# Nanobody substitutions at the surface of an acyl-CoA thioesterase

A threonine in a loop near the N-terminus, closely followed by a phenylalanine and a tyrosine, marks the site studied here on the acyl-CoA thioesterase of Kurthia sibirica. The binder is a 123-residue nanobody, numbered sequentially along its chain. All structures and binding effects, however plausible, are computed rather than measured.

Target sequence: MMKETYIEDFEKWQKDFTFYEDIEVRFSETDMLGHLNNSVPFIYFESARMKFMGDSKLFNDFTAEDNPIVPVVADIQCDFLGQIFFGETVRIYTKYTRIGNSSVEIHYMGVVSGDIRLTGRGTVVQMDSTTGRSSKWTTEQLDILKSINIY

Starting nanobody: QVQLVESGGGLVQAGGSLRLSCAASGRTVSDFNMAWFRQAPGKEREFVAAVFIFGTTNYADSVKGRFTISRDNAKNTVFLQMNSLKPEDTAVYYCAAGKTVLKRPSPDSYDYWGQGTQVTVSS

Initially, CDR1 and CDR2 meet the target around Thr18 and Tyr20, with a salt bridge from binder Asp31 to target Arg91. CDR3 reaches target Phe19, Tyr20, Ser147 and Ile148. Each variant is made from, and compared with, the best design so far.

## 1. N33P/K103W

Binder Asn33, in CDR1, packs against target Thr18 and hydrogen-bonds to its backbone; Lys103, in CDR3, rests on target Ser147. When N33P/K103W is introduced, predicted binding declines sharply. No reliable pose emerges. Proline cannot donate a hydrogen bond and tryptophan is bulky, so either could be responsible.

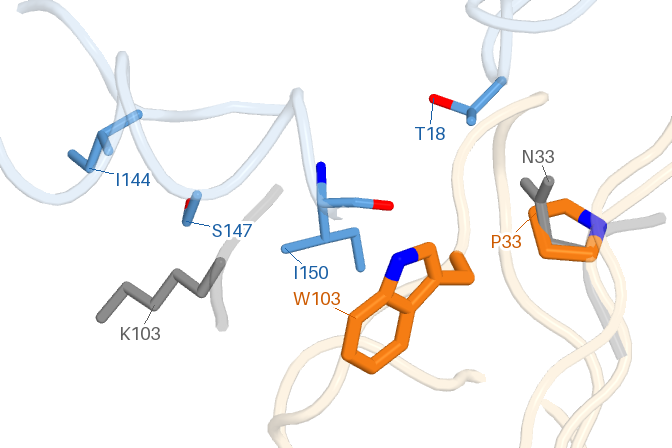
N33P/K103W, laid onto the earlier pose near target Thr18 and Ser147, with old side chains gray, new ones orange and target residues blue. Throughout, dashed lines are the polar contacts of just the one model drawn; the discussion ignores those that don't recur across predictions.

## 2. I53Y/F54I

In CDR2, Ile53 touches target Thr18 and Tyr20, while Phe54 lies among target Gln14, Lys15, Phe17, Tyr93 and Met109. The I53Y/F54I variant shows greatly reduced predicted binding, and its placement is uncertain. Isoleucine may fill the ring's space poorly, although the added tyrosine could also interfere.

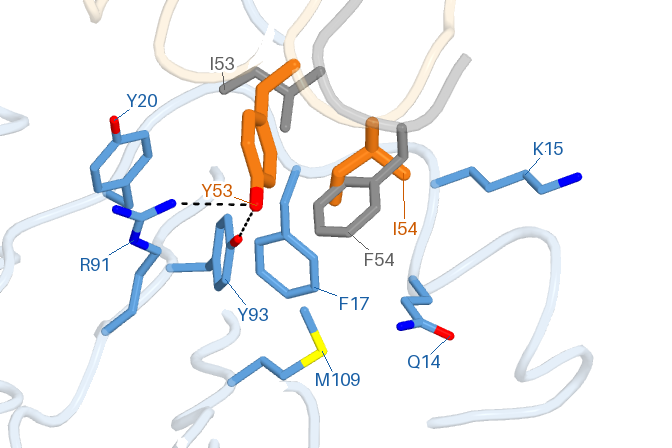
I53Y/F54I beside target Phe17, Tyr20, Tyr93 and Met109.

## 3. N33S

This substitution shortens Asn33, the binder's partner for the target Thr18 backbone. For mutant N33S, computed binding is much diminished. The complex cannot be modelled with confidence. Serine is also polar, but probably too short to preserve the amide's hydrogen bond and packing.

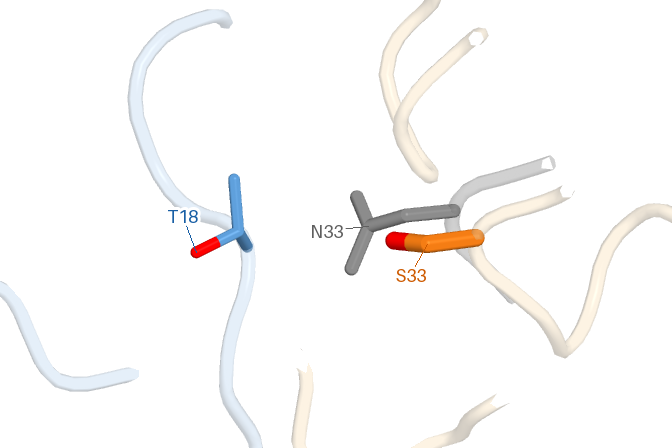
N33S next to target Thr18.

## 4. K103Q/R104K

Binder Lys103 packs against target Ser147, which the neighbouring Arg104 only grazes. Predicted affinity following K103Q/R104K turns out lower, with no dependable pose. Losing a positive charge or the guanidinium group may matter, but the two effects cannot be separated.

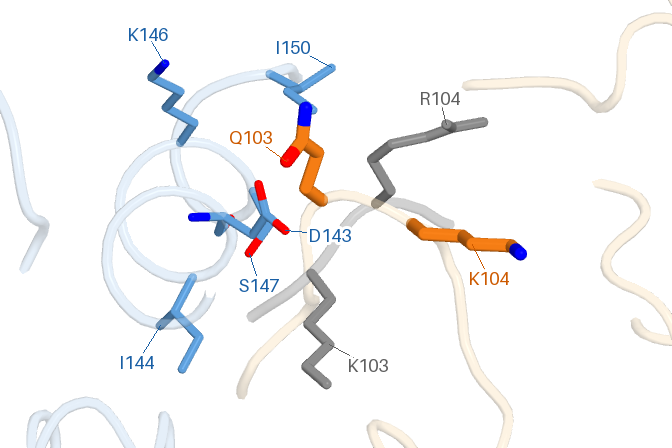
K103Q/R104K near target Asp143, Ile144, Ser147 and Ile150.

## 5. R104Y

Here Arg104, marginally in contact with target Ser147, becomes aromatic and uncharged. The predicted status of R104Y is diminished affinity relative to the best design so far. Its pose is unresolved, and so faint an original contact does not explain the loss.

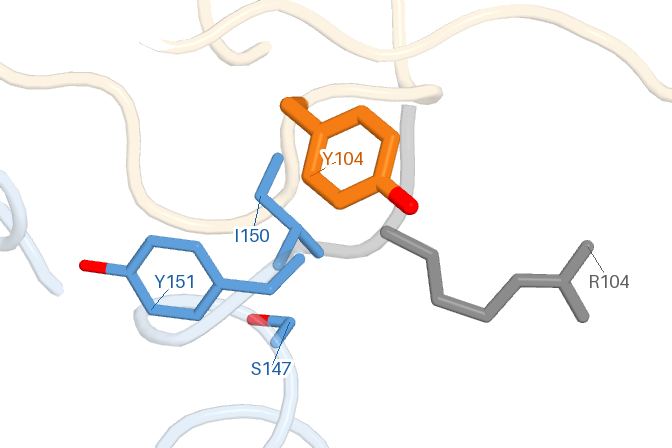
R104Y laid onto the earlier pose, with target Ser147, Ile150 and Tyr151.

## 6. T100S/K103R/P105N

Within CDR3, Thr100 rests on target Phe19 and Lys103 on target Ser147, while Pro105 has no lasting contact. Following T100S/K103R/P105N, the nanobody is expected to bind more tightly, and all three substitutions are carried forward.

The pose shifts. Ser100 packs against target Tyr20 and hydrogen-bonds to its backbone. Arg103 lies on target Ser56 and bonds to the backbones of Asp55 and Ser56, while Asn105 makes no steady contact. Binder Val101 gains backbone hydrogen bonds with target Thr18, and binder Thr56 meets target Lys15. Binder Asp31 loses its links to target Tyr20 and Arg91, and Ile53 leaves target Thr18. The new backbone bonding plausibly outweighs these losses, though no single substitution can be credited.

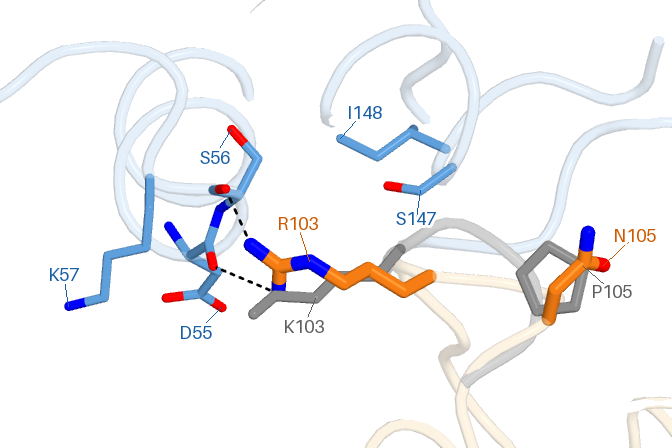
K103R/P105N near target Asp55, Ser56 and Ser147, with the old binder laid onto the new pose.

## 7. F52Y

Binder Phe52, in CDR2, packs against target Thr18. When F52Y adds a hydroxyl to its ring, modelled binding declines. Tyrosine keeps that contact, and binder Asp31 and Ile53 return to target Tyr20, with the Arg91 salt bridge restored. However, binder Thr56, Ser100 and Arg103 lose packing, suggesting that the hydroxyl disturbs the newer arrangement.

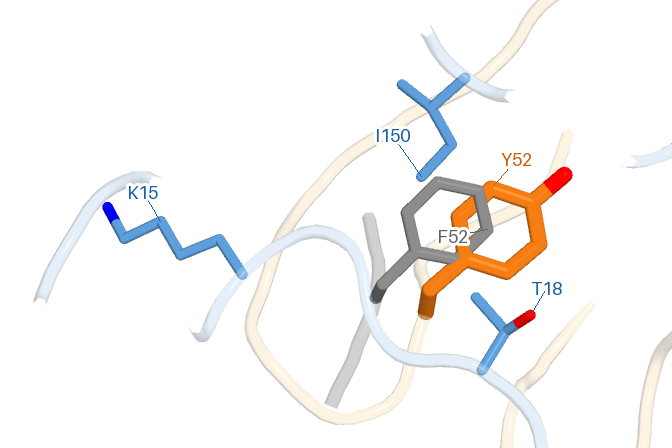
F52Y with target Lys15, Thr18 and Ile150.

## 8. I53E

Binder Ile53 now only brushes target Phe17 and Tyr93. The I53E variant shows improved predicted binding and becomes the best design so far. Glu53 packs against target Tyr93 and hydrogen-bonds to it, while binder Phe54 gains contact with target Gln14 and Lys99 loses its packing on target Tyr20. A long carboxylate side chain seems well suited to accepting a bond from the tyrosine hydroxyl.

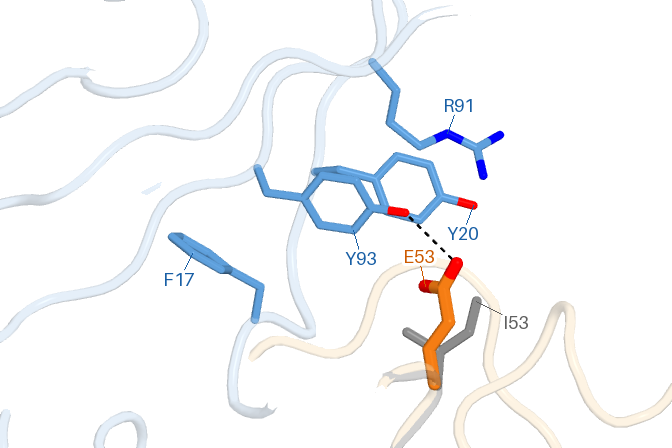
I53E among target Phe17, Tyr20, Arg91 and Tyr93.

## 9. F52V/E53D/L102F

Binder Phe52 touches target Thr18, and Glu53 bonds to target Tyr93. Leu102, in CDR3, nestles among target Phe19, Phe52, Asp55, Ser56 and Ile148. For mutant F52V/E53D/L102F, predicted binding is severely diminished. No trustworthy pose is found. Crowding at position 102 is one possible cause, confounded by two shortened CDR2 side chains.

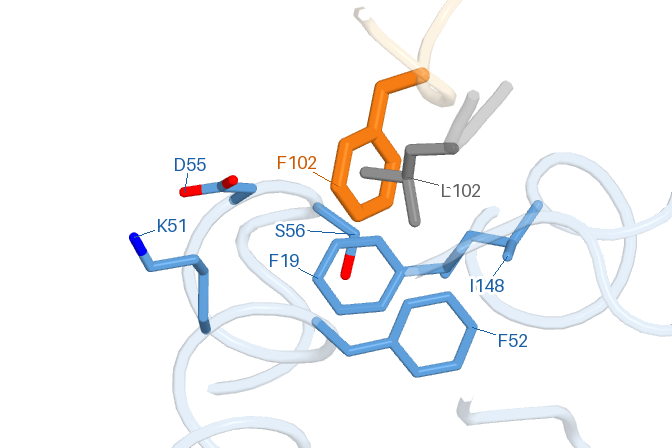
L102F beside target Phe19, Phe52, Asp55, Ser56 and Ile148.

## 10. E53D/R103K

Glu53 engages target Tyr93, while Arg103 packs on target Ser56 and hydrogen-bonds to its backbone and to Ser147. Computed affinity following E53D/R103K turns out far lower.

Asp53 keeps the hydrogen bond but not the packing, and Lys103 merely rests on target Ile148. Binder Asn33 releases target Thr18, and Phe54 leaves target Phe17. Binder Lys99 gains a backbone hydrogen bond with target Tyr20 but approaches the like-charged Arg91. Both substitutions conserve charge, so reach and hydrogen-bond geometry probably matter.

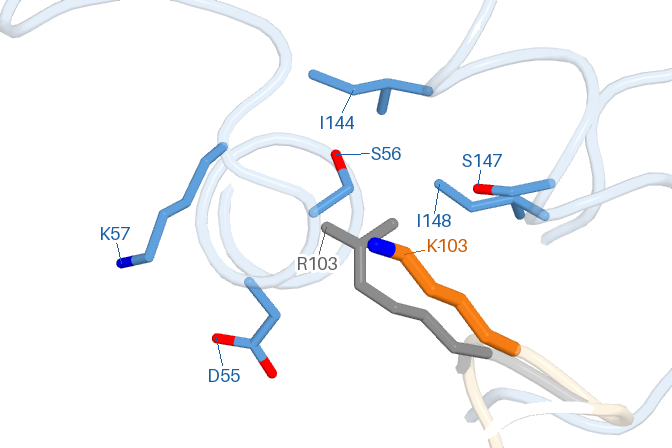
R103K near target Ser56, Ser147 and Ile148.

## 11. L102F

Leu102 alone is enlarged, within the pocket lined by target Phe19, Phe52, Asp55, Ser56 and Ile148. The predicted status of L102F is greatly diminished affinity, without a credible pose. The pocket apparently accommodates a branched aliphatic side chain better than a rigid ring. This substitution could by itself account for the loss in variant 9.

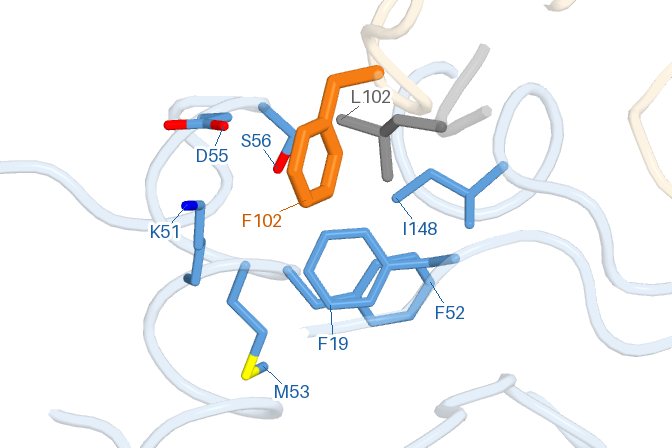
L102F among target Phe19, Phe52, Asp55 and Ile148.

## 12. F52L/V101D/L102F

Binder Phe52 packs against target Thr18, Val101 bonds to that threonine through its backbone, and Leu102 occupies the pocket beside target Phe19. Following F52L/V101D/L102F, the nanobody is expected to bind far less tightly. Its position is again ill-defined. Because L102F is so costly alone, little can be inferred about the other substitutions.

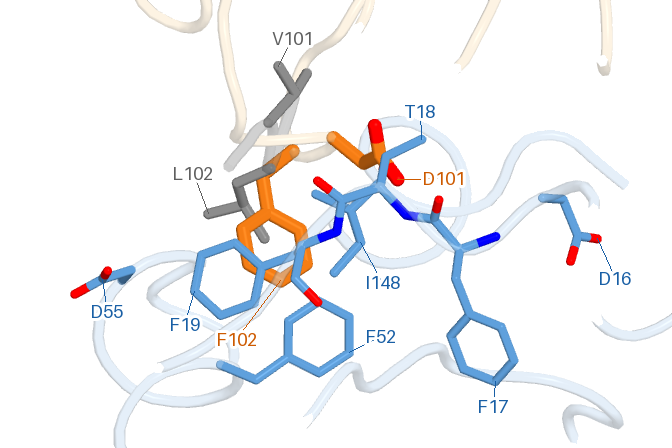
V101D/L102F laid onto the earlier pose, with target Asp16, Thr18, Phe19 and Phe52.

## 13. F52Y/N58D/S100D

In the binder, Phe52 contacts target Thr18 and Asn58 skims target Ile150. Ser100 packs against target Phe19 and Tyr20 and bonds to the latter's backbone. When F52Y/N58D/S100D is introduced, predicted binding declines steeply.

Tyr52 stays on Thr18, and Asp58 has no stable partner. Asp100 retains the packing and forms a salt bridge with target Lys51, but loses the backbone bond, as expected of a carboxylate that cannot donate one. That exchange may be unfavourable, although F52Y already carries a penalty alone.

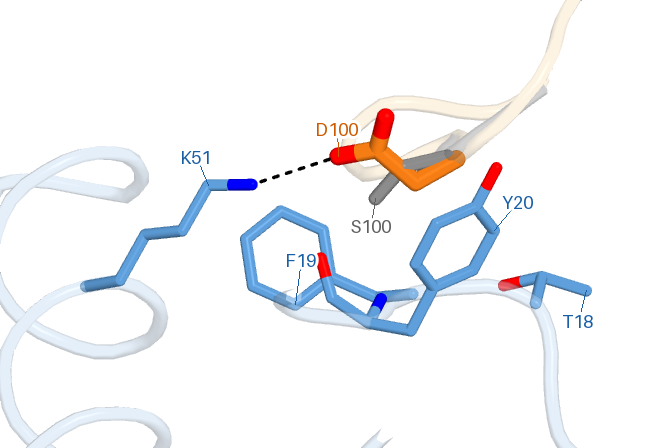
S100D with target Thr18, Phe19, Tyr20 and Lys51.

## 14. K99V

Lys99, in CDR3, makes only glancing contact with target Thr18 and Tyr20. The K99V variant shows strongly reduced computed binding and yields no convincing pose. The contacts do not explain this; a β-branched residue might alter the shape of the loop.

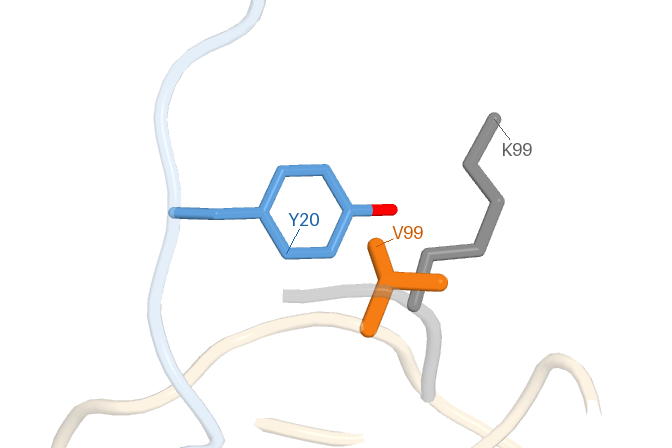
K99V laid onto the earlier pose beside target Tyr20.

## 15. T56K/N58E

In CDR2, Thr56 packs against target Lys15 and bonds to its backbone, while Asn58 scarcely reaches target Ile150. For mutant T56K/N58E, predicted binding is enhanced, and both substitutions are retained.

Lys56 gives up the backbone bond but packs against target Lys15, Asp16 and Ile150, forming a salt bridge with Asp16. Glu58 has no persistent contact. The lysine's reach and complementary charge offer the likelier explanation, though it is not tested alone.

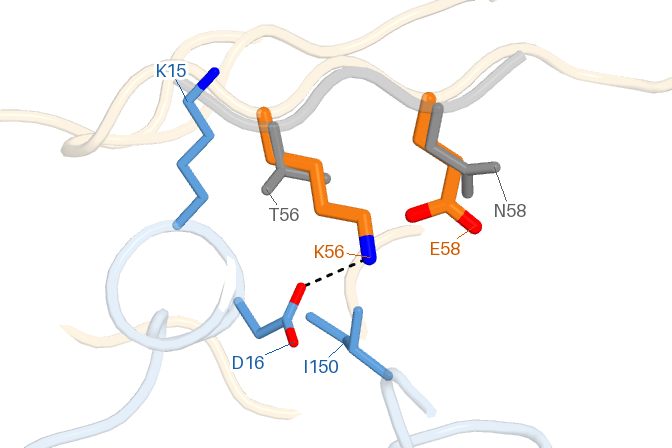
T56K/N58E near target Lys15, Asp16 and Ile150.

## 16. F52A

This substitution removes the ring of binder Phe52 from target Thr18. Predicted affinity following F52A turns out essentially unchanged, and the best design so far keeps phenylalanine. Ala52 just grazes target Lys15 and Thr18, and binder Arg104 loses its packing on target Ile150. The ring thus seems to contribute little, even though adding a hydroxyl to it is unfavourable.

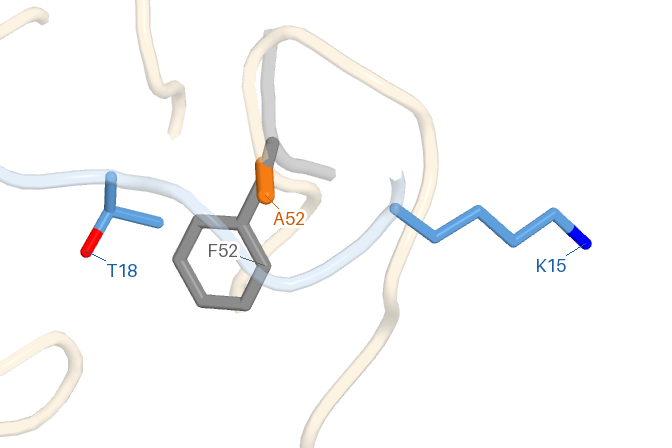
F52A beside target Lys15 and Thr18.

## 17. N33A/V101A/R104T

Binder Asn33 and Val101 both hydrogen-bond to target Thr18, while Arg104 bonds to the backbone of target Asn149 and packs against Ile150. The predicted status of N33A/V101A/R104T is diminished affinity.

Ala33 loses contact, whereas Ala101 keeps its bonds, which use its backbone. Thr104 touches target Thr18 instead of the C-terminal loop. Binder Arg103 gains contact with target Ile148, but Glu53 and Phe54 lose some packing. The missing side-chain bonds at positions 33 and 104 are plausible causes, consistent with the earlier losses at both positions.

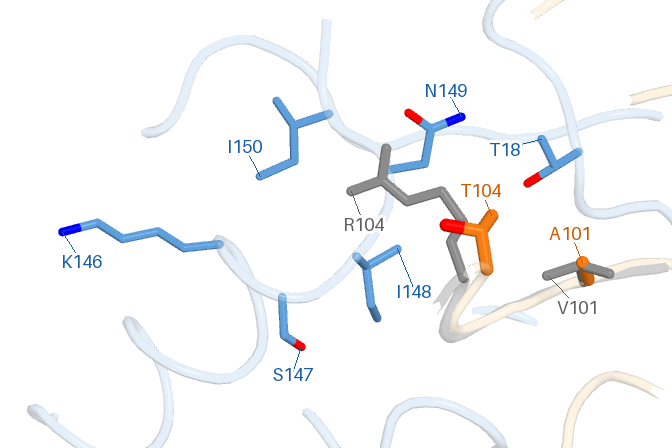
V101A/R104T with target Thr18, Asn149 and Ile150.

## 18. K99R/Y110W

Binder Lys99 lightly touches target Thr18 and Tyr20; Tyr110, also in CDR3, has no regular contact. Following K99R/Y110W, the nanobody is expected to bind less tightly. Arg99 gains a backbone hydrogen bond with target Tyr20 but lies close to target Arg91, and binder Asn33 loses its packing on target Thr18. Charge repulsion may contribute, though an indirect effect of Trp110, still without a steady contact, cannot be excluded.

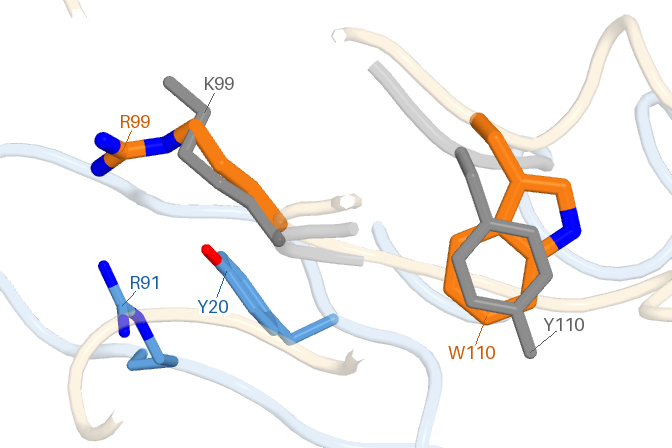
K99R/Y110W near target Tyr20 and Arg91.

## The resulting design and the preferences of the site

The best design overall is variant 15, which carries I53E/T56K/N58E/T100S/K103R/P105N. It is predicted to bind far better than the starting nanobody, through a confidently modelled interface.

Final nanobody: QVQLVESGGGLVQAGGSLRLSCAASGRTVSDFNMAWFRQAPGKEREFVAAVFEFGKTEYADSVKGRFTISRDNAKNTVFLQMNSLKPEDTAVYYCAAGKSVLRRNSPDSYDYWGQGTQVTVSS

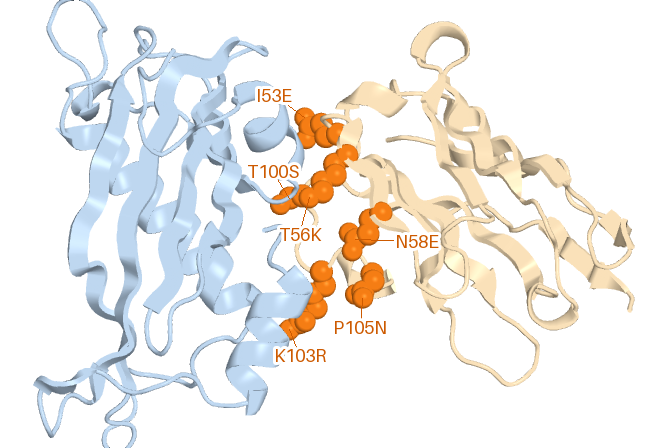
The final complex, with the target pale blue, the binder pale orange and side chains that differ from the start as orange spheres.

The predictions favor a binder that hydrogen-bonds to the target backbone from Thr18 to Tyr20, using asparagine at binder position 33, a small hydroxyl at 100 and the main chain at 101. Leucine at 102 suits the pocket beside target Phe19. Arginines at 103 and 104 supply long hydrogen-bond donors for target Ser56, Ser147 and Asn149. In CDR2, the favored residues are glutamate at 53 for target Tyr93, phenylalanine at 54 against target Phe17 and Met109, and lysine at 56 opposite target Asp16. Binder position 52 tolerates alanine, and Lys99 is best kept despite its slight contact.

Single substitutions argue against serine at binder position 33, tyrosine at 52 or 104, valine at 99 and phenylalanine at 102. Combined ones suggest, less firmly, avoiding shorter side chains at 53 and 103, a carboxylate at 100, and positive charge close to target Arg91.